The target is a bacterial polymerase nucleotidyl transferase domain-containing protein.

Target sequence: MDWLTSEEIKAIGDFKKGVSHGLGENLKRLRLFGSKARGDYERESDLDVLVLVSERSYKIDRQITDVSADVMCEYLVRVSPFILTEEQYNMLKSLERRIIRDIEEEGVDL

Starting minibinder: SPERRERLIALFRRAIAKFERVSPRLDPLLERAFASVSDIEQARALFSFLLFFEQRSEDEGRGPVEDRAERAFREVLESQ

Structure prediction before any mutation:
């Protein structure tokens, strides 16, 4: 990931710290995907991040988007979370959804 | 700084534009909410809500999520 700016690297680091702290054992995986994982992006492209969790609720979703908003305001970098439970992930994978192929083929674990 | 503020405004406009492509019904309300933002905590709260409703729209479909988003954005305006 040599193509990321210093702000993007810091934003990813702080996003990881924030969701790890807030979610604890509920957090199963963080994986960068999309154009920034591929290196074929415009300067203003989002950092798309899979946030794989054991359980979801409106509260858990809000905790994650709050961390995204914090990093956006701190580093001027948009982190766009894509939140799935392990069950939702497996369902989308069995349906052969393009987003899952992008994550698996091009993604980078954080 | 003026440069940092301008970049934050650009990110905010991009977030609104992305949301408007999927929920054009809310466009006038989002523009009012954006115009009312006076500090970074208000901007942060609005970003968090936009991200949250984008995720819920993908999970639940547009209609019910748009109704909840409208209420949330009206509450932001009322807190001004």
């Amino acid at each position: 990931m040599d193509w990321l700016t210093s702000e993007e690297i810091k934003a990813i680091g702080d996003f990881k710290k924030g969701v790890s702290h807030g979610l604890g054992e509920n957090l199963k995986r963080l994986r960068l995907f999309g154009s920034k994982a591929r290196g074929d992006y415009e300067r203003e492209s989002d950092l798309d991040v899979l946030v794989l969790v054991s359980e979801r609720s409106y509260k858990i979703d809000r905790q994650i988007t709050d961390v995204s908003a914090d990093v956006m305001c701190e580093y001027l970098v948009r982190v766009s979370p894509f939140i799935l439970t392990e069950e939702q992930y497996n369902m989308l994978k069995s349906l052969e959804r393009r987003i899952i192929r992008d994550i698996e083929e091009e993604g980078v674990d954080l | 700084s003026p440069e940092r503020r301008e970049r934050l405004i650009a990110l905010f406009r991009r977030a609104i534009a992305k949301f408007e492509r999927v929920s054009p019904r809310l466009d006038p309300l989002l523009e009012r909410a954006f115009a009312s933002v006076s500090d970074i905590e208000q901007a942060r709260a609005l970003f968090s809500f936009l991200l949250f409703f984008e995720q819920r729209s993908e999970d639940e479909g547009r209609g019910p999520v748009e109704d909840r988003a409208e209420r949330a954005f009206r509450e932001v305006l009322e807190s001004q």

Every structure and binding outcome here is a computed prediction, with no measured affinity behind it.

## Candidate 1

The model says K18D, S48L, F52Q and E54P greatly weaken the interface. No reliable pose emerges, so only the old contacts offer clues. Binder Lys18 and Glu54 form salt bridges with target Asp46 and Arg78. Binder Ser48 hydrogen-bonds to target Arg62, Thr65 and Asp66, while binder Phe52 rests against target Tyr58, Asp61, Arg62 and Thr65. None of the replacements preserves that chemistry.

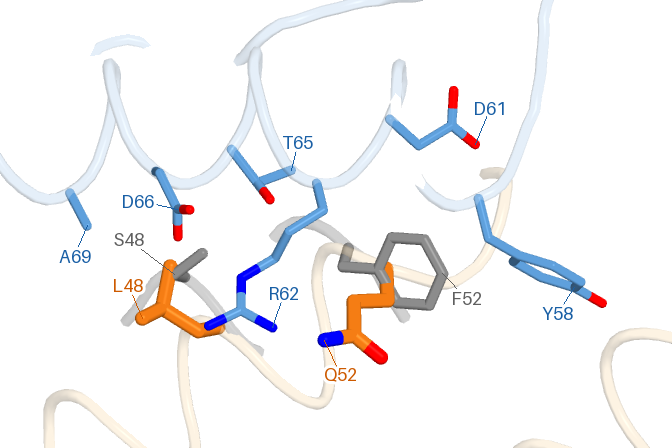
S48L and F52Q near target Tyr58, Arg62, Thr65 and Asp66, with old side chains gray, new ones orange and target residues blue. Throughout, dashed lines are the polar contacts of just the one model drawn; a bond that most other predictions lack is treated as absent in the text.

## Candidate 2

With K18H, F47M, L51M and E58R, the predicted interaction loses strength against the baseline, still the starting design. Binder His18 lacks the salt bridge to target Asp46, and the new arginine only grazes target Pro81. The methionines shift the packing on the target: Met47 trades Cys73 for Ala69, and Met51 trades Pro81 for Met72.

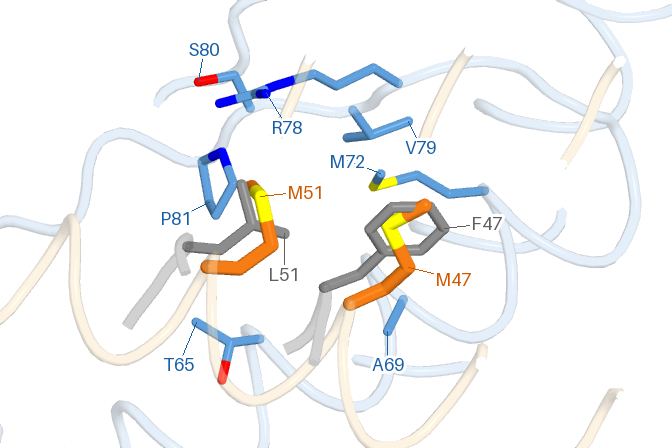
L51M and F47M beside target Thr65, Ala69, Met72 and Pro81.

## Candidate 3

As a result of L51V and D59Y, predicted affinity decreases. In the binder's third helix, the shorter Val51 still meets target Thr65 and Pro81 but misses Ser68. Binder Tyr59 gives up a salt bridge to target Arg56 and merely brushes target Phe82. Either loss could matter.

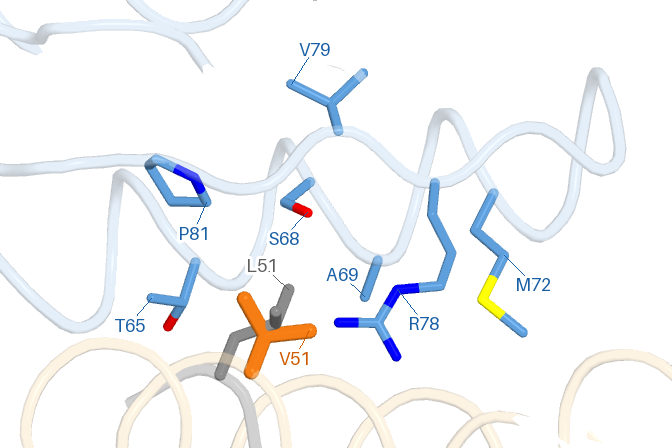
L51V among target Thr65, Ser68 and Pro81.

## Candidate 4

The R7K, R44H, S48Q and D59Q substitutions sharply reduce modelled affinity. The complex cannot be placed with confidence. Plausible costs include the salt bridges from binder Arg44 to target Asp70 and from binder Asp59 to target Arg56. Glutamine may also be too long for binder Ser48's hydrogen-bonding site.

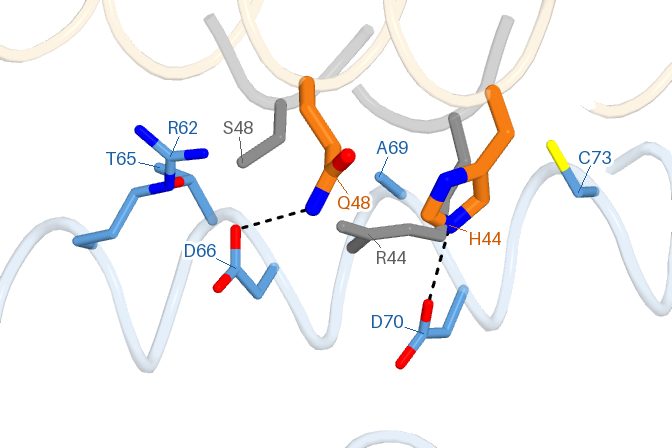
S48Q and R44H near target Arg62, Thr65, Asp66 and Asp70.

## Candidate 5

The predicted effect of R4K, F12L, R14K and F47D on binding is strongly positive. This becomes the baseline. Binder Asp47 keeps the phenylalanine's contact with target Met72, drops Cys73 and gains a salt bridge to Arg78, against which binder Ala15 and Leu51 now pack too.

In the binder's first helix, Lys4 retains hydrogen bonds to the backbone of target Cys73 and Glu74 and adds packing on Leu76. Binder Lys14 keeps a salt bridge to target Glu44 but not Asp46, and binder Leu12 makes no lasting contact. Engaging target Arg78 is a plausible source of the gain, though no edit is tested alone.

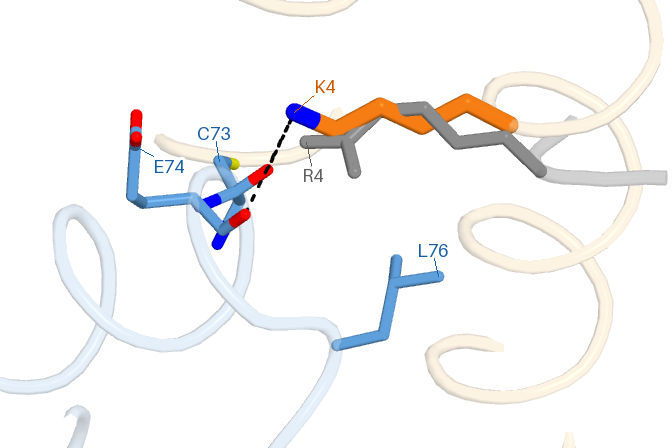
R4K beside target Cys73, Glu74 and Leu76.

## Candidate 6

Against the baseline, L11F, D47K, F52W and E60K are predicted to make a much poorer binder. No dependable pose results. Binder Lys47 puts a positive charge where aspartate pairs with target Arg78, suggesting repulsion. The larger rings at binder positions 11 and 52 might also crowd the interface.

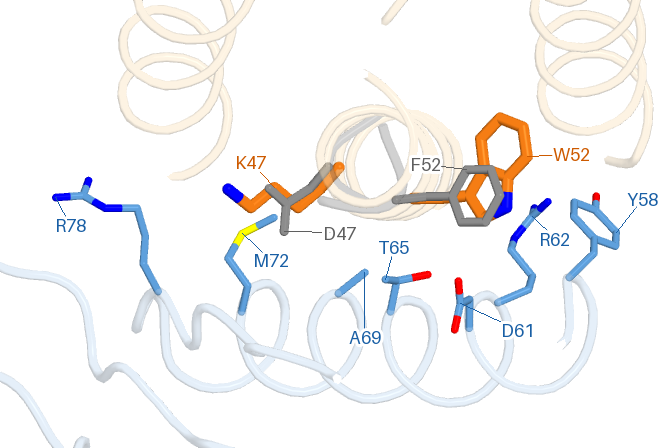
F52W and D47K near target Tyr58, Arg62, Met72 and Arg78.

## Candidate 7

The model says A15E and D59V weaken the interface considerably. Binder Glu15 adds a salt bridge to target Arg78 but sits near the like-charged target Asp46, which loses its pairing with binder Lys18. Binder Val59 exchanges the salt bridge to target Arg56 for packing on target Gln88. The new ion pair apparently cannot cover these costs.

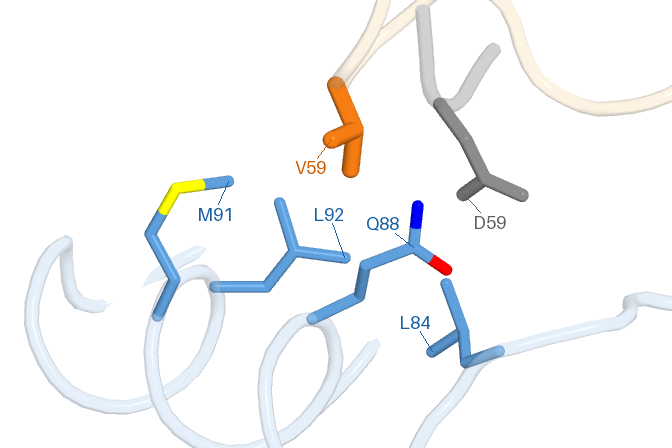
D59V near target Leu84, Gln88, Met91 and Leu92, with the old binder laid onto the new pose.

## Candidate 8

The modelled interaction of the L8F, E60D variant loses strength against the baseline. Binder Phe8 covers the same target residues as leucine, Met72, Cys73 and Leu76, so its bulk finds no new partner. Binder Asp60 loses the hydrogen bond to target Tyr58, presumably because it is shorter than glutamate.

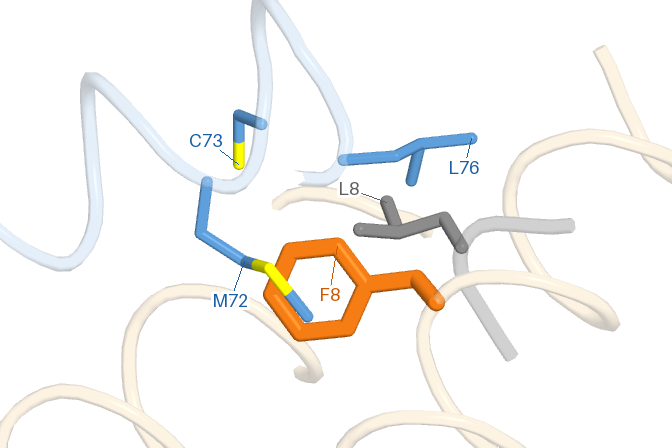
L8F against target Met72, Cys73 and Leu76.

## Candidate 9

As a result of R44K and A72F, computed affinity increases. Both edits carry forward. Binder Lys44 keeps the salt bridge to target Asp70 and packing on Cys73, but drops contacts with Asp66 and Ala69. Binder Phe72, in the fourth helix, has no steady target partner. Binder Ser48 regains a backbone hydrogen bond to target Arg62, yet the contacts do not clearly explain the gain.

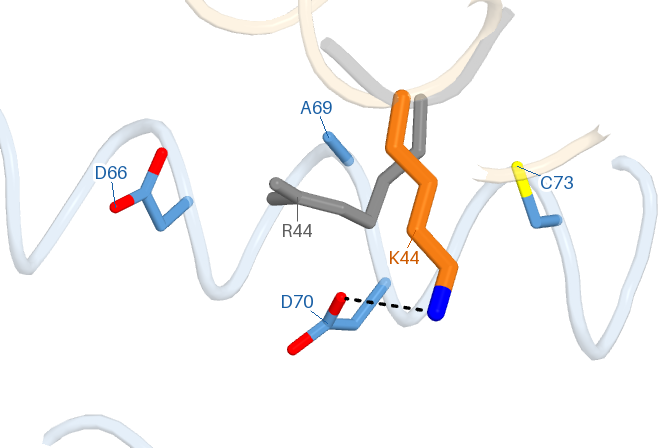
R44K beside target Asp66, Ala69, Asp70 and Cys73.

## Candidate 10

The A43I, D47P, Q55M and R56K substitutions greatly reduce predicted affinity. The pose is unresolved. Proline at binder position 47 removes the charge facing target Arg78 and probably distorts the third helix. Methionine is ill suited to replace binder Gln55's hydrogen bond to the backbone of target Ile83.

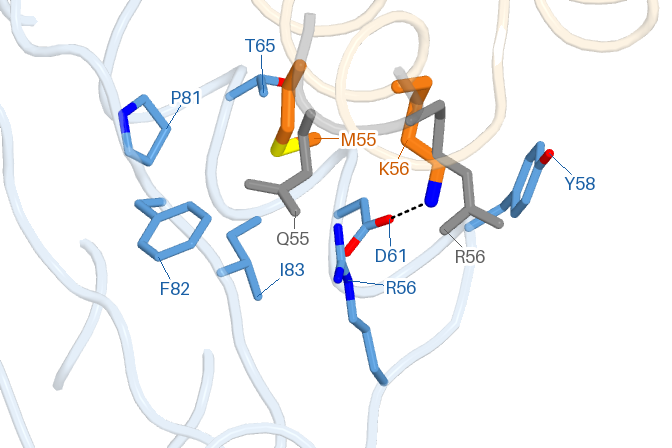
Q55M and R56K near target Tyr58, Asp61, Pro81 and Ile83.

## Candidate 11

The computed effect of L8I, D47T, F49A and R56G on binding is negative. Binder Ile8 loses target Met72, and binder Ala49 hardly reaches target Arg62, on which phenylalanine packs. Binder Thr47 and Gly56 forfeit salt bridges to target Arg78 and Asp61. Binder Ala15 and Leu51 also leave target Arg78, suggesting that Asp47 helps hold it in place.

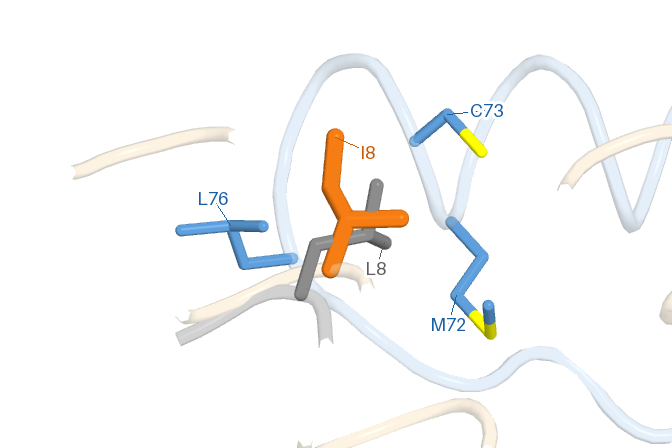
L8I beside target Met72, Cys73 and Leu76.

## Candidate 12

Compared with the baseline, K14L, A15E, I40E and F49A are expected to leave a far poorer binder. There is no trustworthy pose to inspect. Leucine cannot keep binder Lys14's salt bridge to target Glu44, and glutamate puts charge where binder Ile40 packs on target Cys73. Binder Glu15 may again sit too near target Asp46.

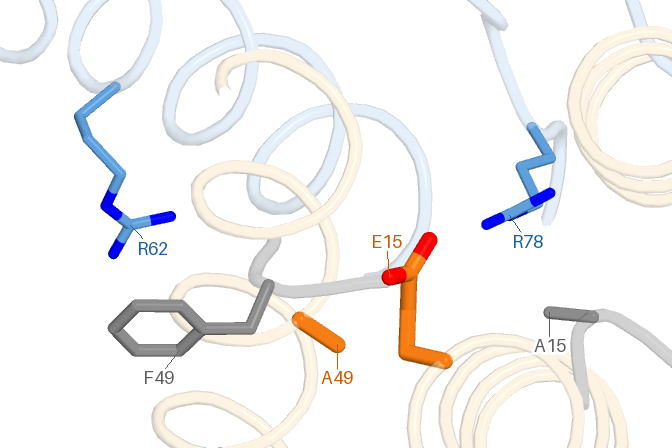
A15E and F49A near target Arg78 and Arg62, with the variant laid onto the earlier design's pose.

## Candidate 13

The model says F52N and E54R severely weaken the interface. Binder Asn52 retains target Arg62 but loses Tyr58 and Asp61, which the broad phenyl ring covers. Binder Arg54 reverses the charge that pairs with target Arg78 and finds no stable partner. Lost packing and lost charge pairing may both contribute.

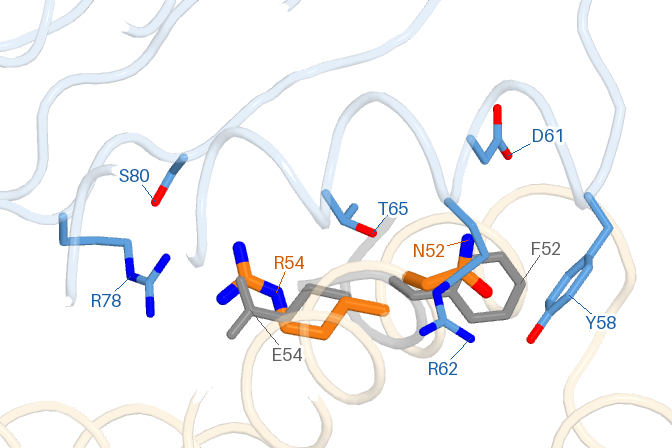
F52N and E54R near target Tyr58, Asp61, Arg62 and Arg78.

## Candidate 14

With A15Y, F52Q, E54Q and Q55M, the predicted interaction falls far below the baseline in strength. Binder Tyr15 and Gln54 both lose touch with target Arg78. Binder Gln52 meets target Arg62 and Thr65 but not Tyr58 or Asp61. Binder Met55 packs on target Pro81 and Ile83 without the glutamine's hydrogen bond. The losses resemble the previous candidate's, even without a charge reversal.

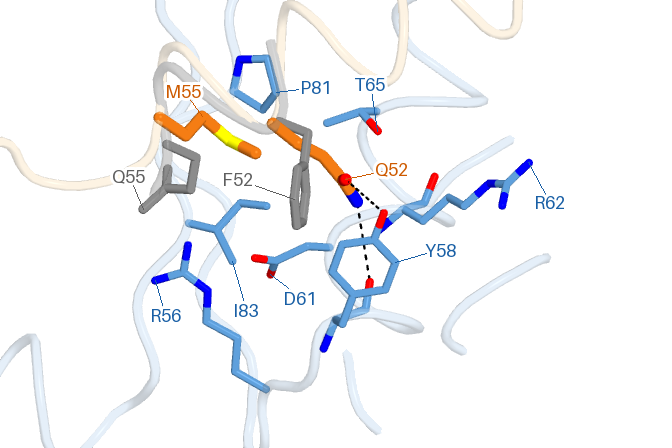
F52Q and Q55M among target Tyr58, Arg62, Thr65, Pro81 and Ile83.

## Candidate 15

As a result of L8M, L11F, F49E and L51H, modelled affinity drops steeply. The edited sites do not explain this well. Binder Met8 keeps its partners, and binder Phe11 extends to target Val77 and Arg78. Binder Glu49 forms a salt bridge with target Arg62, and binder His51 hydrogen-bonds to target Arg78. Binder Ser48 does lose backbone hydrogen bonds to target Arg62 and Thr65, perhaps signalling a less well seated helix.

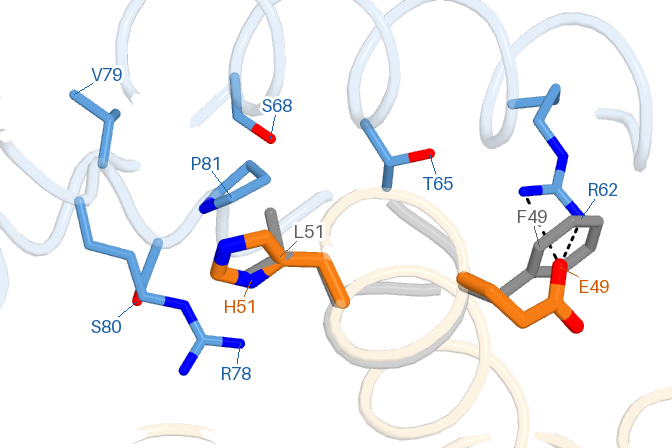
L51H and F49E near target Arg62, Thr65, Arg78 and Pro81.

## Candidate 16

The A43L, L51F, F52M and R56T substitutions greatly reduce expected affinity. Binder Leu43, like alanine, only skims target Met72, while binder Phe51 adds target Val79. Binder Met52 keeps target Tyr58 but loses Asp61 and Arg62, and binder Thr56 drops the salt bridge to target Asp61. Those losses seem to outweigh the added packing.

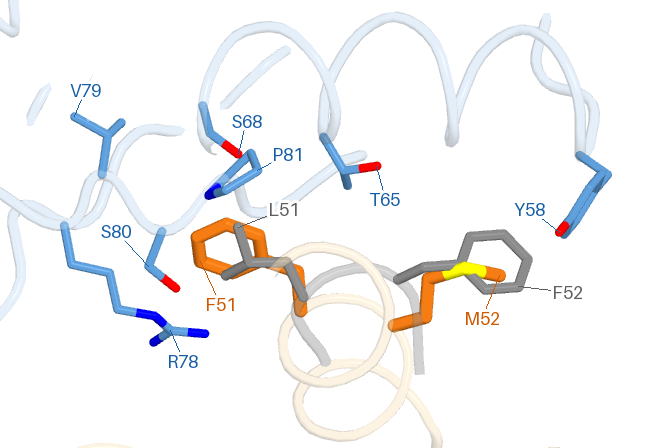
L51F and F52M among target Tyr58, Thr65, Val79 and Pro81.

## Candidate 17

The predicted effect of R7Q, A10P, F49A and S57L on binding is positive. The baseline takes these edits. Binder Gln7 packs on target Leu76 as arginine does, while binder Pro10 and Leu57 make no steady target contact. Binder Ala49 scarcely meets target Arg62, so the ring there appears dispensable despite F49A's presence in earlier setbacks. Binder Glu60 and Arg68 regain hydrogen bonds to target Tyr58, which may help, though no single edit can be credited.

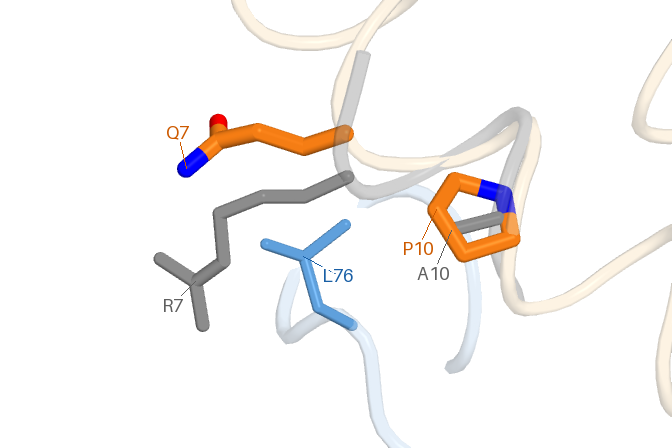
R7Q and A10P near target Leu76.

## What the predictions favor

Candidate 17 is the best design overall, with a confidently modelled interface and far better predicted binding than the start. It carries R4K, R7Q, A10P, F12L, R14K, R44K, F47D, F49A, S57L and A72F.

Final sequence: SPEKREQLIPLLRKAIAKFERVSPRLDPLLERAFASVSDIEQAKALDSALLFFEQRLEDEGRGPVEDRAERFFREVLESQ

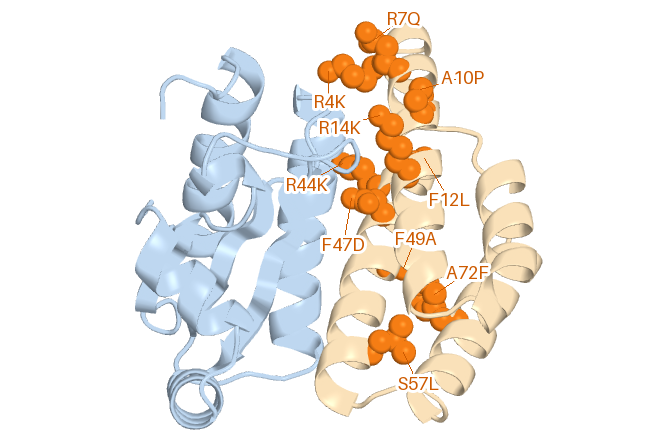
The whole final complex, with the target pale blue, the binder pale orange and side chains that differ from the start as orange spheres.

Because edits always come in groups, preferences at single positions are inferences. The predictions favor nonpolar binder side chains on the target patch of Met72, Cys73 and Leu76, namely Leu8, Leu11 and Ile40. They also favor binder Leu51 against target Thr65 and Pro81, and binder Phe52 across target Tyr58, Asp61 and Arg62. Every candidate replacing either of those last two fares worse, whatever the new side chain's size.

Target Arg78 appears to want acidic partners at binder positions 47 and 54, with a small alanine at 15. Binder Lys18, Lys44, Arg56 and Asp59 complement target Asp46, Asp70, Asp61 and Arg56, respectively. The favored hydrogen bonds run from binder Ser48 to target Arg62, Thr65 and Asp66, from binder Lys4 and Gln55 to the target backbone, and from binder Glu60 and Arg68 to target Tyr58.

The predictions argue against removing or reversing those paired charges, enlarging binder Ser48, placing an acid near target Asp46, or putting proline in the binder's third helix. Extra contacts alone do not guarantee better predicted binding.